Q: The target is a helix-turn-helix transcriptional regulator from Bradyrhizobium, possibly just one domain of it, and the binder is a 92-residue minibinder.

Target: MCFPQSVVSLSVAGRDEYLNKLLQQYVAEALERKPLKRLTVRSKVEDILSKSLPHGKLKATEVARQLGISSRTFSRKLSEEKITFDEILDQLRATLAKRYLRDERLRISTIAWLLGYGGVSSLTHAFRRWTGVTPRKFRALKAPELAGPAP

Starting design: SVTLRQVLEPLLAKAERLERRVREIMRRGEATPAVMRELRAELADVESKYYLLMGAWEEESDISKDKEEMRKAFELLERIYKIMERIAKILN

Backbone model:
């Protein structure tokens, strides 16, 4: 006997079991897809750049020096990860924006300035490019605190 | 493979059912202490799953190239959050 896929045709216990099964499957698949971000050159570059914003003289040569590698080795490692320095900086700004947006005391204009954007519009375009949503919509929701407190 | 939206849709449906049940119990004056404990436990289950999936959305948004899929998932998260907020107020 086949049940229709309608939610109405399932018991409450059956609907809960279906949800739990999908969730467990999603989490298992997500863990298998998760890259080792903390071991990549990108993540090390992000750490260095986050300490330099917003004032930053954010040059690839300076970051290479702080990593203790030559500019040639740095360029090769970025090429191997198929990412550019400017893309890392842009993505870092979007990631940091998420952290700052959790602080309701910070105006979105202040966050744009802290991240080195020219204004709210520039932040909004970058944030939408990476997340598909505006900073205001993201701020309107509450999410679990990241592992460890935000700096 | 299972998408974030495929998990969020049945969670939204569960949240909607819980809200209807909570409102009906309160309207009828049937909220005994045992019923209230059950309702709060069901809300906590929805909330736990919501926070897990919101965190997953944040991680996927860092790497996803499908912005429309991410936007649709976020809309479901918004709807679930608003339902959770309304239920919490009723049960307070």
């Amino acid at each position: 006997m086949c049940f229709p896929q309608s939610v109405v045709s399932l018991s409450v216990a059956g609907r809960d079991e279906y949800l739990n099964k999908l969730l467990q499957q999603y989490v298992a698949e997500a863990l298998e897809r998760k890259p080792l971000k903390r071991l990549t050159v990108r993540s090390k570059v992000e750490d260095i750049l986050s300490k330099s914003l917003p004032h930053g003289k954010l040059k690839a040569t300076e970051v290479a020096r702080q990593l203790g590698i030559s500019s040639r080795t740095f360029s090769r490692k970025l090429s191997e990860e198929k990412i550019t320095f400017d893309e890392i900086l842009d993505q870092l700004r979007a990631t940091l924006a998420k952290r700052y947006l959790r602080d309701e005391r910070l105006r979105i204009s202040t966050i744009a300035w802290l991240l080195g954007y020219g204004g709210v519009s520039s932040l909004t375009h970058a944030f939408r490019r990476w997340t598909g949503v505006t900073p205001r919509k993201f701020r309107a929701l509450k999410a679990p605190e990241l592992a460890g407190p935000a700096p | 493979s299972v998408t974030l939206r495929q998990v969020l849709e049945p969670l939204l449906a569960k949240a909607e059912r819980l809200e209807r049940r909570v409102r009906e119990i309160m309207r009828r004056g049937e909220a005994t202490p045992a019923v209230m404990r059950e309702l709060r436990a069901e809300l906590a289950d929805v909330e736990s799953k919501y926070y897990l999936l919101m965190g997953a959305w944040e991680e996927e948004s860092d790497i996803s190239k499908d912005k429309e899929e991410m936007r649709k998932a976020f809309e479901l998260l918004e709807r679930i959050y608003k339902i959770m907020e309304r239920i919490a107020k009723i049960l307070n």

How does this design sit on the target?

A: Every structure and outcome here is a model's prediction, plausible but unverified by experiment. The binder's three helices cover two patches. Its V2, L4, V7, L11, L52 and L53 lie along a target helix bearing L19, L22, L23 and Y26. Its M54, W57, F74 and Y81 meet a second surface around the target's V133, F138 and L141. Between the patches, the binder's E58, E60 and D62 form salt bridges with the target's R102, R33 and K98, respectively.

Q: Is the L4→F variant predicted to bind the target more strongly?

A: No, it appears to bind more weakly. The binder's L4, early in helix 1, rests against the target's Y26. With phenylalanine there is no reliable pose to inspect, though the larger, rigid ring may fit that space poorly. L4 stays.

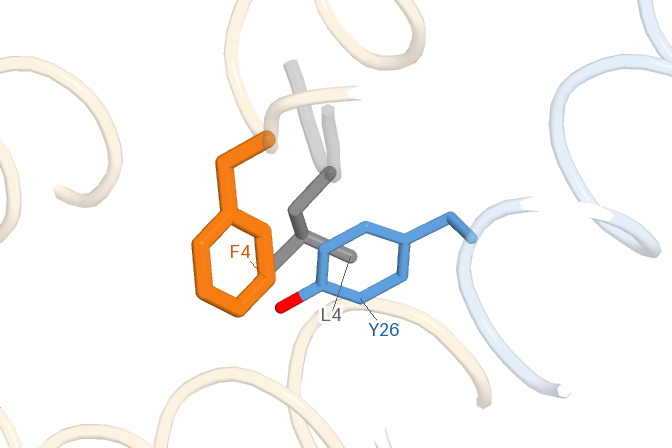
L4→F beside the target's Y26, with the old side chain gray, the new one orange and target residues blue. Only one of the repeated predictions is pictured each time, with dashes for its possible hydrogen bonds; the text goes by what most predictions agree on, which may be fewer bonds.

Q: What's the binding outcome of L4→P, M54→Y, R71→V and F74→L together?

A: A predicted reduction, with the binder's placement uncertain. L4 normally meets the target's Y26, M54 its F138 and A143, and F74 its V133, K137, F138 and L141, while R71 only grazes its G132. Both patches change at once, so no single mutation can be blamed, and the starting design remains the current lead.

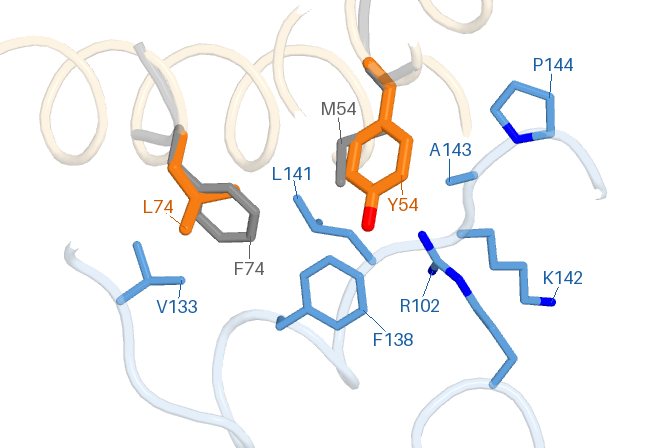
M54→Y and F74→L near the target's V133, F138, L141 and A143, with the variant laid onto the earlier design's pose.

Q: Were the binder to carry D62→N, how would it fare against the current lead?

A: Likely better. In helix 2, D62 forms a salt bridge with the target's K98. Asparagine hydrogen-bonds to both K98 and T95 and settles against A94 and T95. Its amide can donate as well as accept hydrogen bonds, which probably suits this spot better than a charge does. Nearby, the binder's E58 trades a backbone hydrogen bond to K98 for packing against it. This variant becomes the current lead.

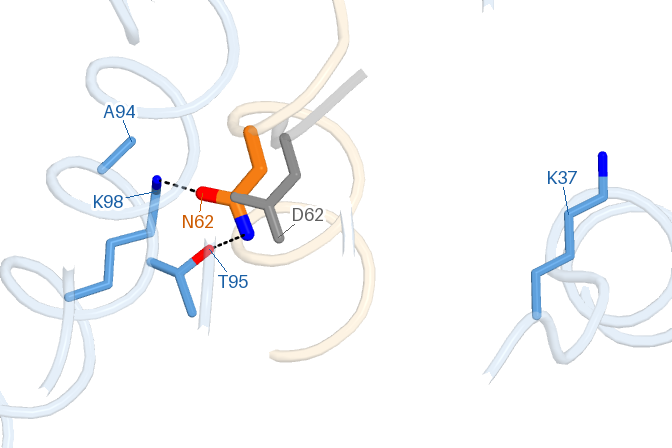
D62→N with the target's A94, T95 and K98.

Q: Is V2→W predicted to strengthen binding?

A: No, it appears to weaken it. V2, in the binder's opening loop, nestles against the target's L22, Q25 and Y26, with a backbone hydrogen bond to E29. Tryptophan keeps L22 and E29 and hydrogen-bonds to Q25, but gives up the packing on Q25 and Y26. It seems too bulky to tuck in, so valine stays.

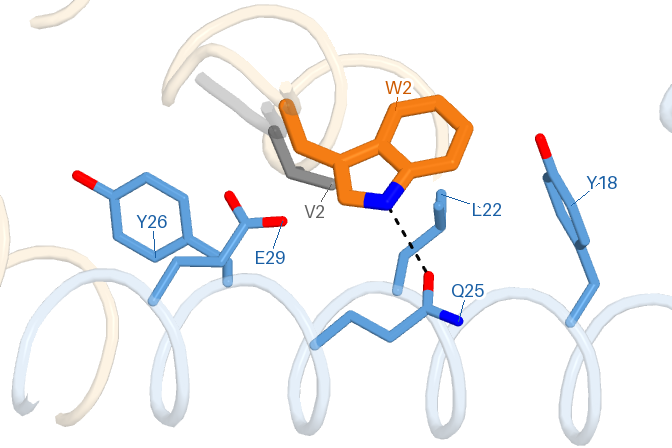
V2→W with the target's L22, Q25, Y26 and E29.

Q: What's the outcome of combining V2→T, E9→K, E59→A and F74→I?

A: Binding is expected to drop, and no dependable pose emerges. The binder's E9 and E59 hardly reach the target, whereas V2 and F74 each sit in a hydrophobic patch. Making the first more polar or stripping the ring from the second could be costly, but the effects can't be separated. None is kept.

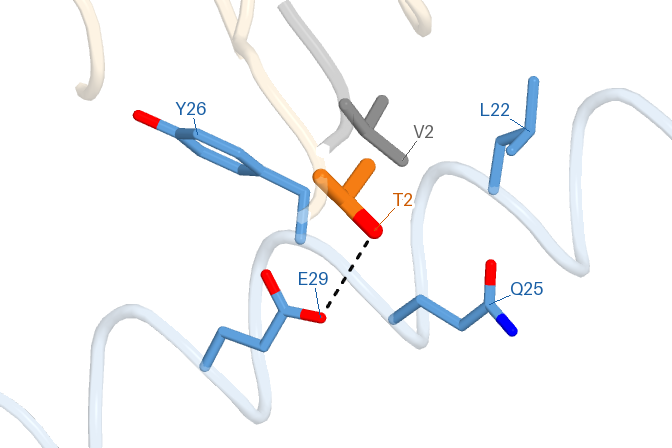
V2→T with the target's L22, Q25, Y26 and E29.

Q: How would a binder carrying E78→Y fare?

A: Likely worse than the current lead. E78, in helix 3, pairs with the target's K137 and leans on its L141. The variant's pose is unresolved, but tyrosine cannot form that salt bridge, which may explain the loss. E78 stays.

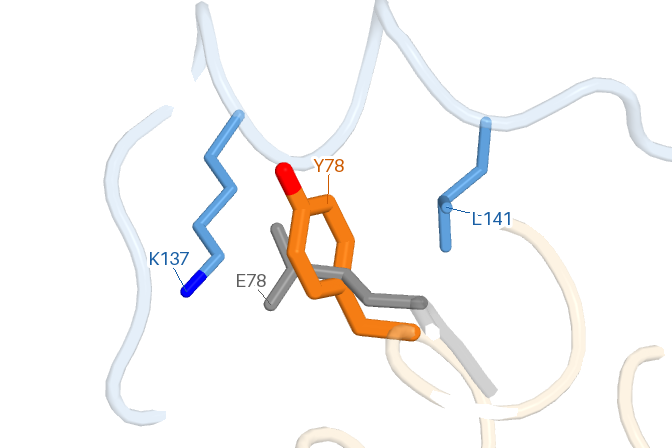
E78→Y beside the target's K137 and L141.

Q: Is the K67→Q variant predicted to bind more strongly?

A: Yes, it appears to. In the current lead, K67 of helix 3 only brushes the target's R128, R129, T131 and G132. Glutamine packs against R129. Removing a positive charge beside these arginines plausibly eases repulsion and lets the side chain settle. This variant is now the current lead, carrying N62 and Q67.

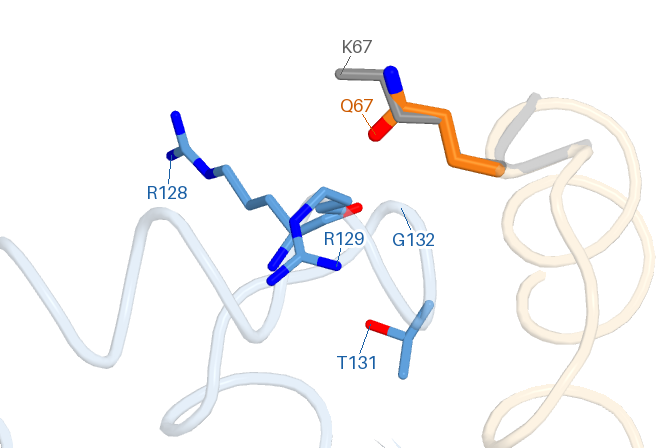
K67→Q near the target's R128, R129, T131 and G132.

Q: What's the binding outcome of E58→H?

A: A large predicted reduction. E58, in helix 2, forms a salt bridge with the target's R102 and lies against its K98 and F138. The histidine variant cannot be placed with confidence, but a negative charge at this basic site is probably important. E58 stays.

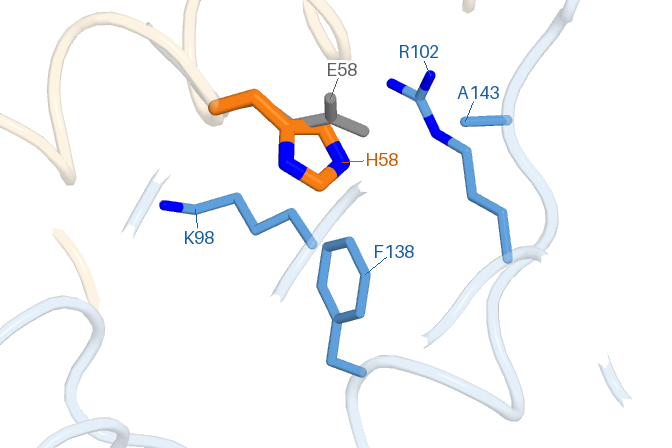
E58→H near the target's K98, R102 and F138, with the variant laid onto the earlier design's pose.

Q: Were the binder to carry P10→A, L52→F, M54→F and Q67→R, how would it fare?

A: Likely worse, despite broader contact. F52 adds the target's V27 to L23, and F54 adds its A143 and P144 to F138 and L141. However, A10 only skims the target's Y18 and L19, where proline packed, and R67 still meets R129 but restores a like charge there. The cause isn't isolated, and the current lead stands.

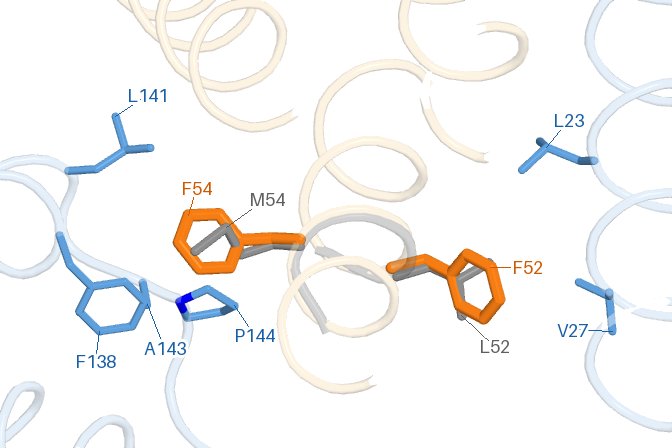
M54→F and L52→F with the target's L23, V27, F138, L141, A143 and P144.

Q: Is a variant with P10→A, E59→A, Q67→K and N92→A predicted to bind more strongly?

A: No, it appears to bind far more weakly. A10 keeps the target's L19 but loses Y18, and K67 no longer packs against R129. The binder's N62 also slips from the target's A94 and T95. Positions 59 and 92 have little contact before or after. Undoing the glutamine probably contributes, though it may not explain the whole drop. All are discarded.

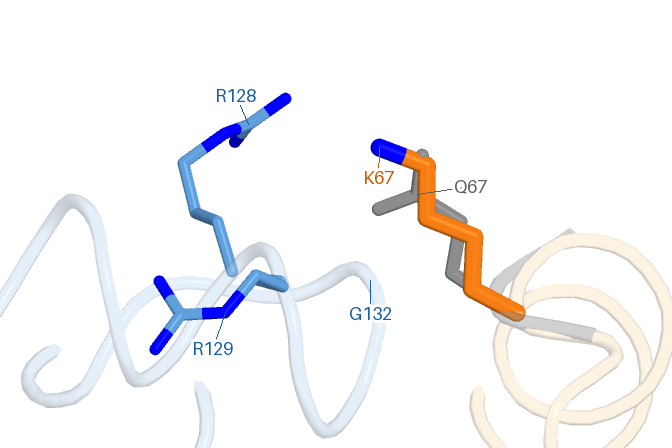
Q67→K near the target's R128, R129 and G132.

Q: What's the binding outcome of S61→T?

A: No meaningful shift is predicted. Threonine keeps this helix 2 position's hydrogen bond to the target's K98, and its extra methyl allows packing on T131. The binder's E60 gains a salt bridge to the target's R33, while N62 loses touch with A94. These changes may offset one another, and the current lead is unchanged.

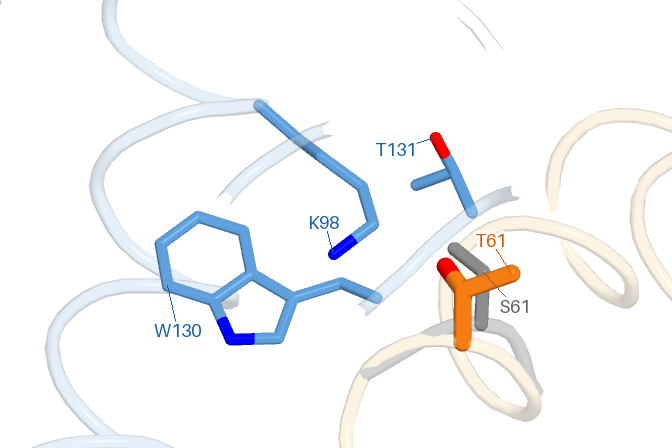
S61→T with the target's K98, W130 and T131.

Q: How would the binder fare with L77→A?

A: Likely far worse, with no trustworthy pose. L77, in helix 3, makes only glancing contact with the target's L141, so direct contacts don't explain the drop. Leucine may support the binder's own fold or hold neighboring side chains in place. It stays.

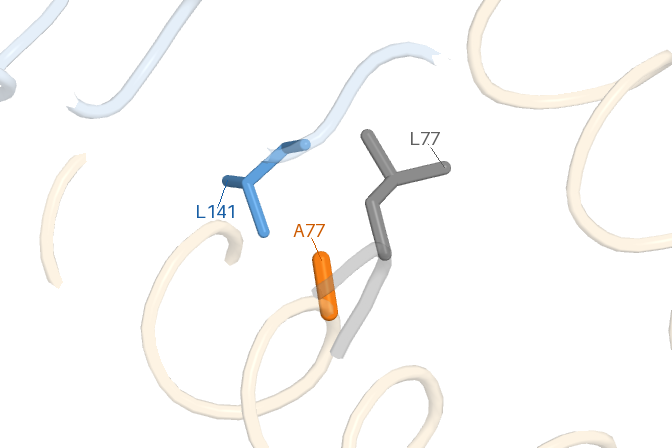
L77→A beside the target's L141.

Q: Is the V2→I variant predicted to bind more strongly?

A: No, it appears comparable. Isoleucine reproduces valine's contacts with the target's L22, Q25, Y26 and E29, although the binder's L52 drifts off the target's L23. Either compact, branched hydrophobe seems to fit, and valine is retained.

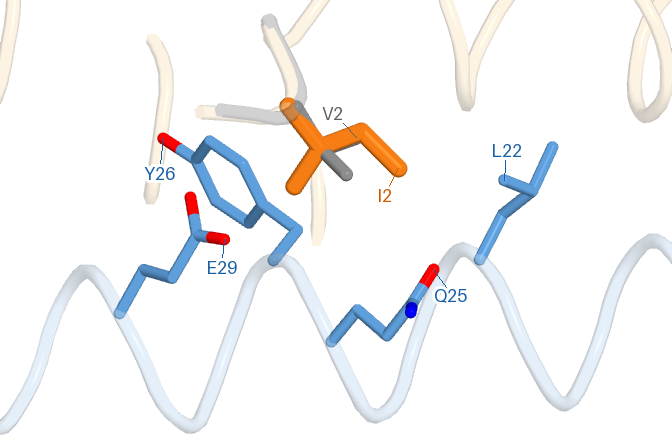
V2→I with the target's L22, Q25, Y26 and E29.

Q: What's the binding outcome of K49→R?

A: A predicted reduction. In helix 2, K49 lies across the target's L19 and L23. Arginine keeps L19 and hydrogen-bonds to N20, but leaves L23. The charge is the same, so lysine's value may lie in how its carbon chain covers the leucines. K49 stays.

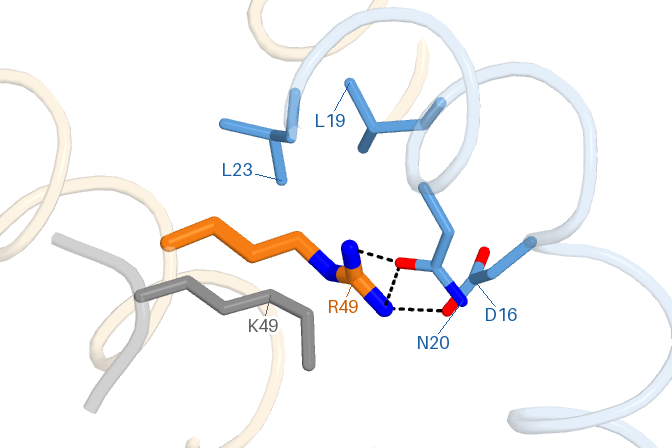
K49→R with the target's L19, N20 and L23.

Q: Were the binder to carry Y51→L, how would it fare?

A: Likely on par with the current lead. At this helix 2 position, both side chains rest on the target's A143 and P144, suggesting that the ring is dispensable. The binder's Y50 picks up P144, while its L52 loses the target's L23. The mutation isn't carried forward.

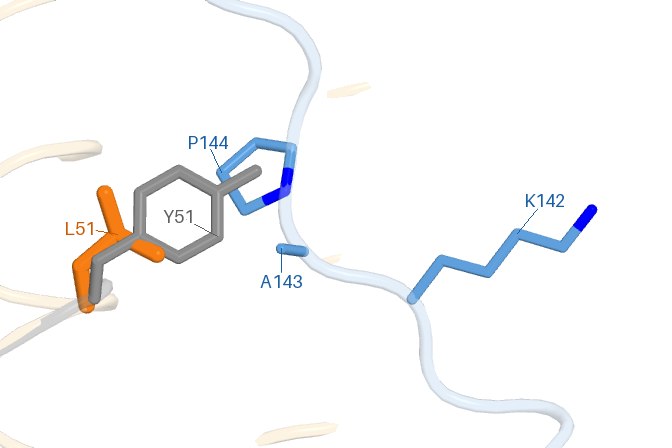
Y51→L near the target's K142, A143 and P144.

Q: Is a variant with P10→A, K14→H, S61→T and M70→N predicted to bind more strongly?

A: Yes, it appears to. In helix 1, A10 preserves contact with the target's Y18 and L19. H14 replaces lysine's salt bridge to the target's D16 with a hydrogen bond, and packs against D16 and L19. The binder's R17 also moves clear of the target's like-charged R15.

T61 holds the target's K98 and adds T131. In helix 3, N70 keeps methionine's contact with T131 and adds a hydrogen bond to the backbone of the target's W130. No one mutation can take the credit: S61→T is neutral alone, and P10→A also appears in variants predicted to be weaker. The whole set enters the current lead.

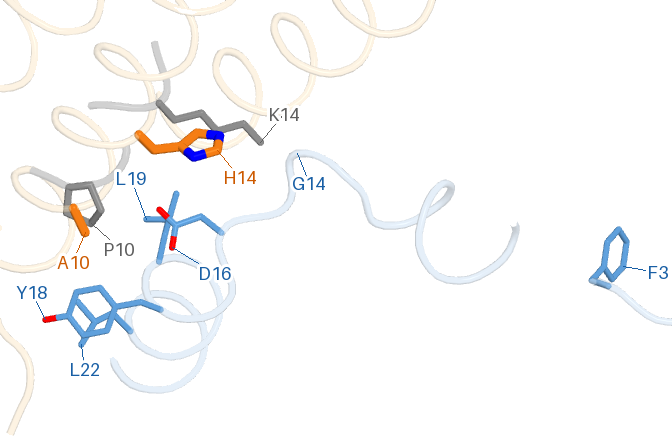
P10→A and K14→H with the target's D16, Y18, L19 and L22.

Q: Which design is best overall?

A: That last variant, which is predicted to bind far better than the starting design, with a confidently modelled interface. It carries P10→A, K14→H, S61→T, D62→N, K67→Q and M70→N.

Final design: SVTLRQVLEALLAHAERLERRVREIMRRGEATPAVMRELRAELADVESKYYLLMGAWEEETNISKDQEENRKAFELLERIYKIMERIAKILN

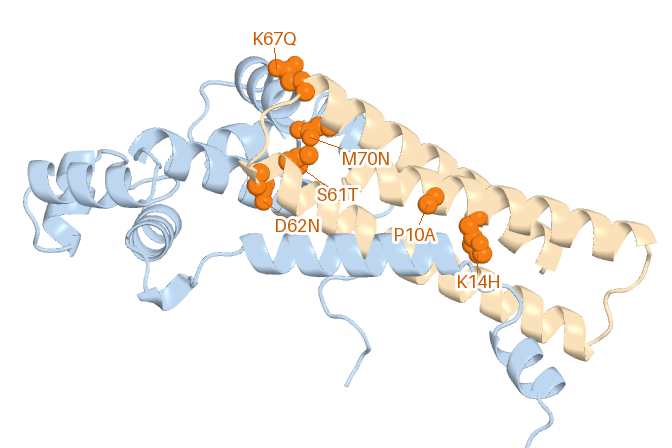
The whole final complex, with the target pale blue, the binder pale orange and the side chains that differ from the start as orange spheres.

Q: What does this target want from a binder?

A: The predictions favor well-fitted hydrophobic cover on both patches. Against the target's L19, L22, L23 and Y26, that means valine or isoleucine at binder position 2, leucine at 4 and lysine at 49. Around the target's F138 and L141, the best design keeps M54, W57, F74 and Y81, though none is tested alone. Position 51 accepts tyrosine or leucine.

Among the polar contacts, they favor glutamate at binder positions 58 and 78, facing the target's R102 and K137, and neutral amides at 62 and 67, facing its T95 and R129. Serine or threonine serves at 61, while A10, H14 and N70 have support only in combination.

They weigh against bulky rings at binder positions 2 and 4, arginine at 49, a positive charge at 67, giving up either of those glutamates, and trimming L77 to alanine, however little of the target it touches.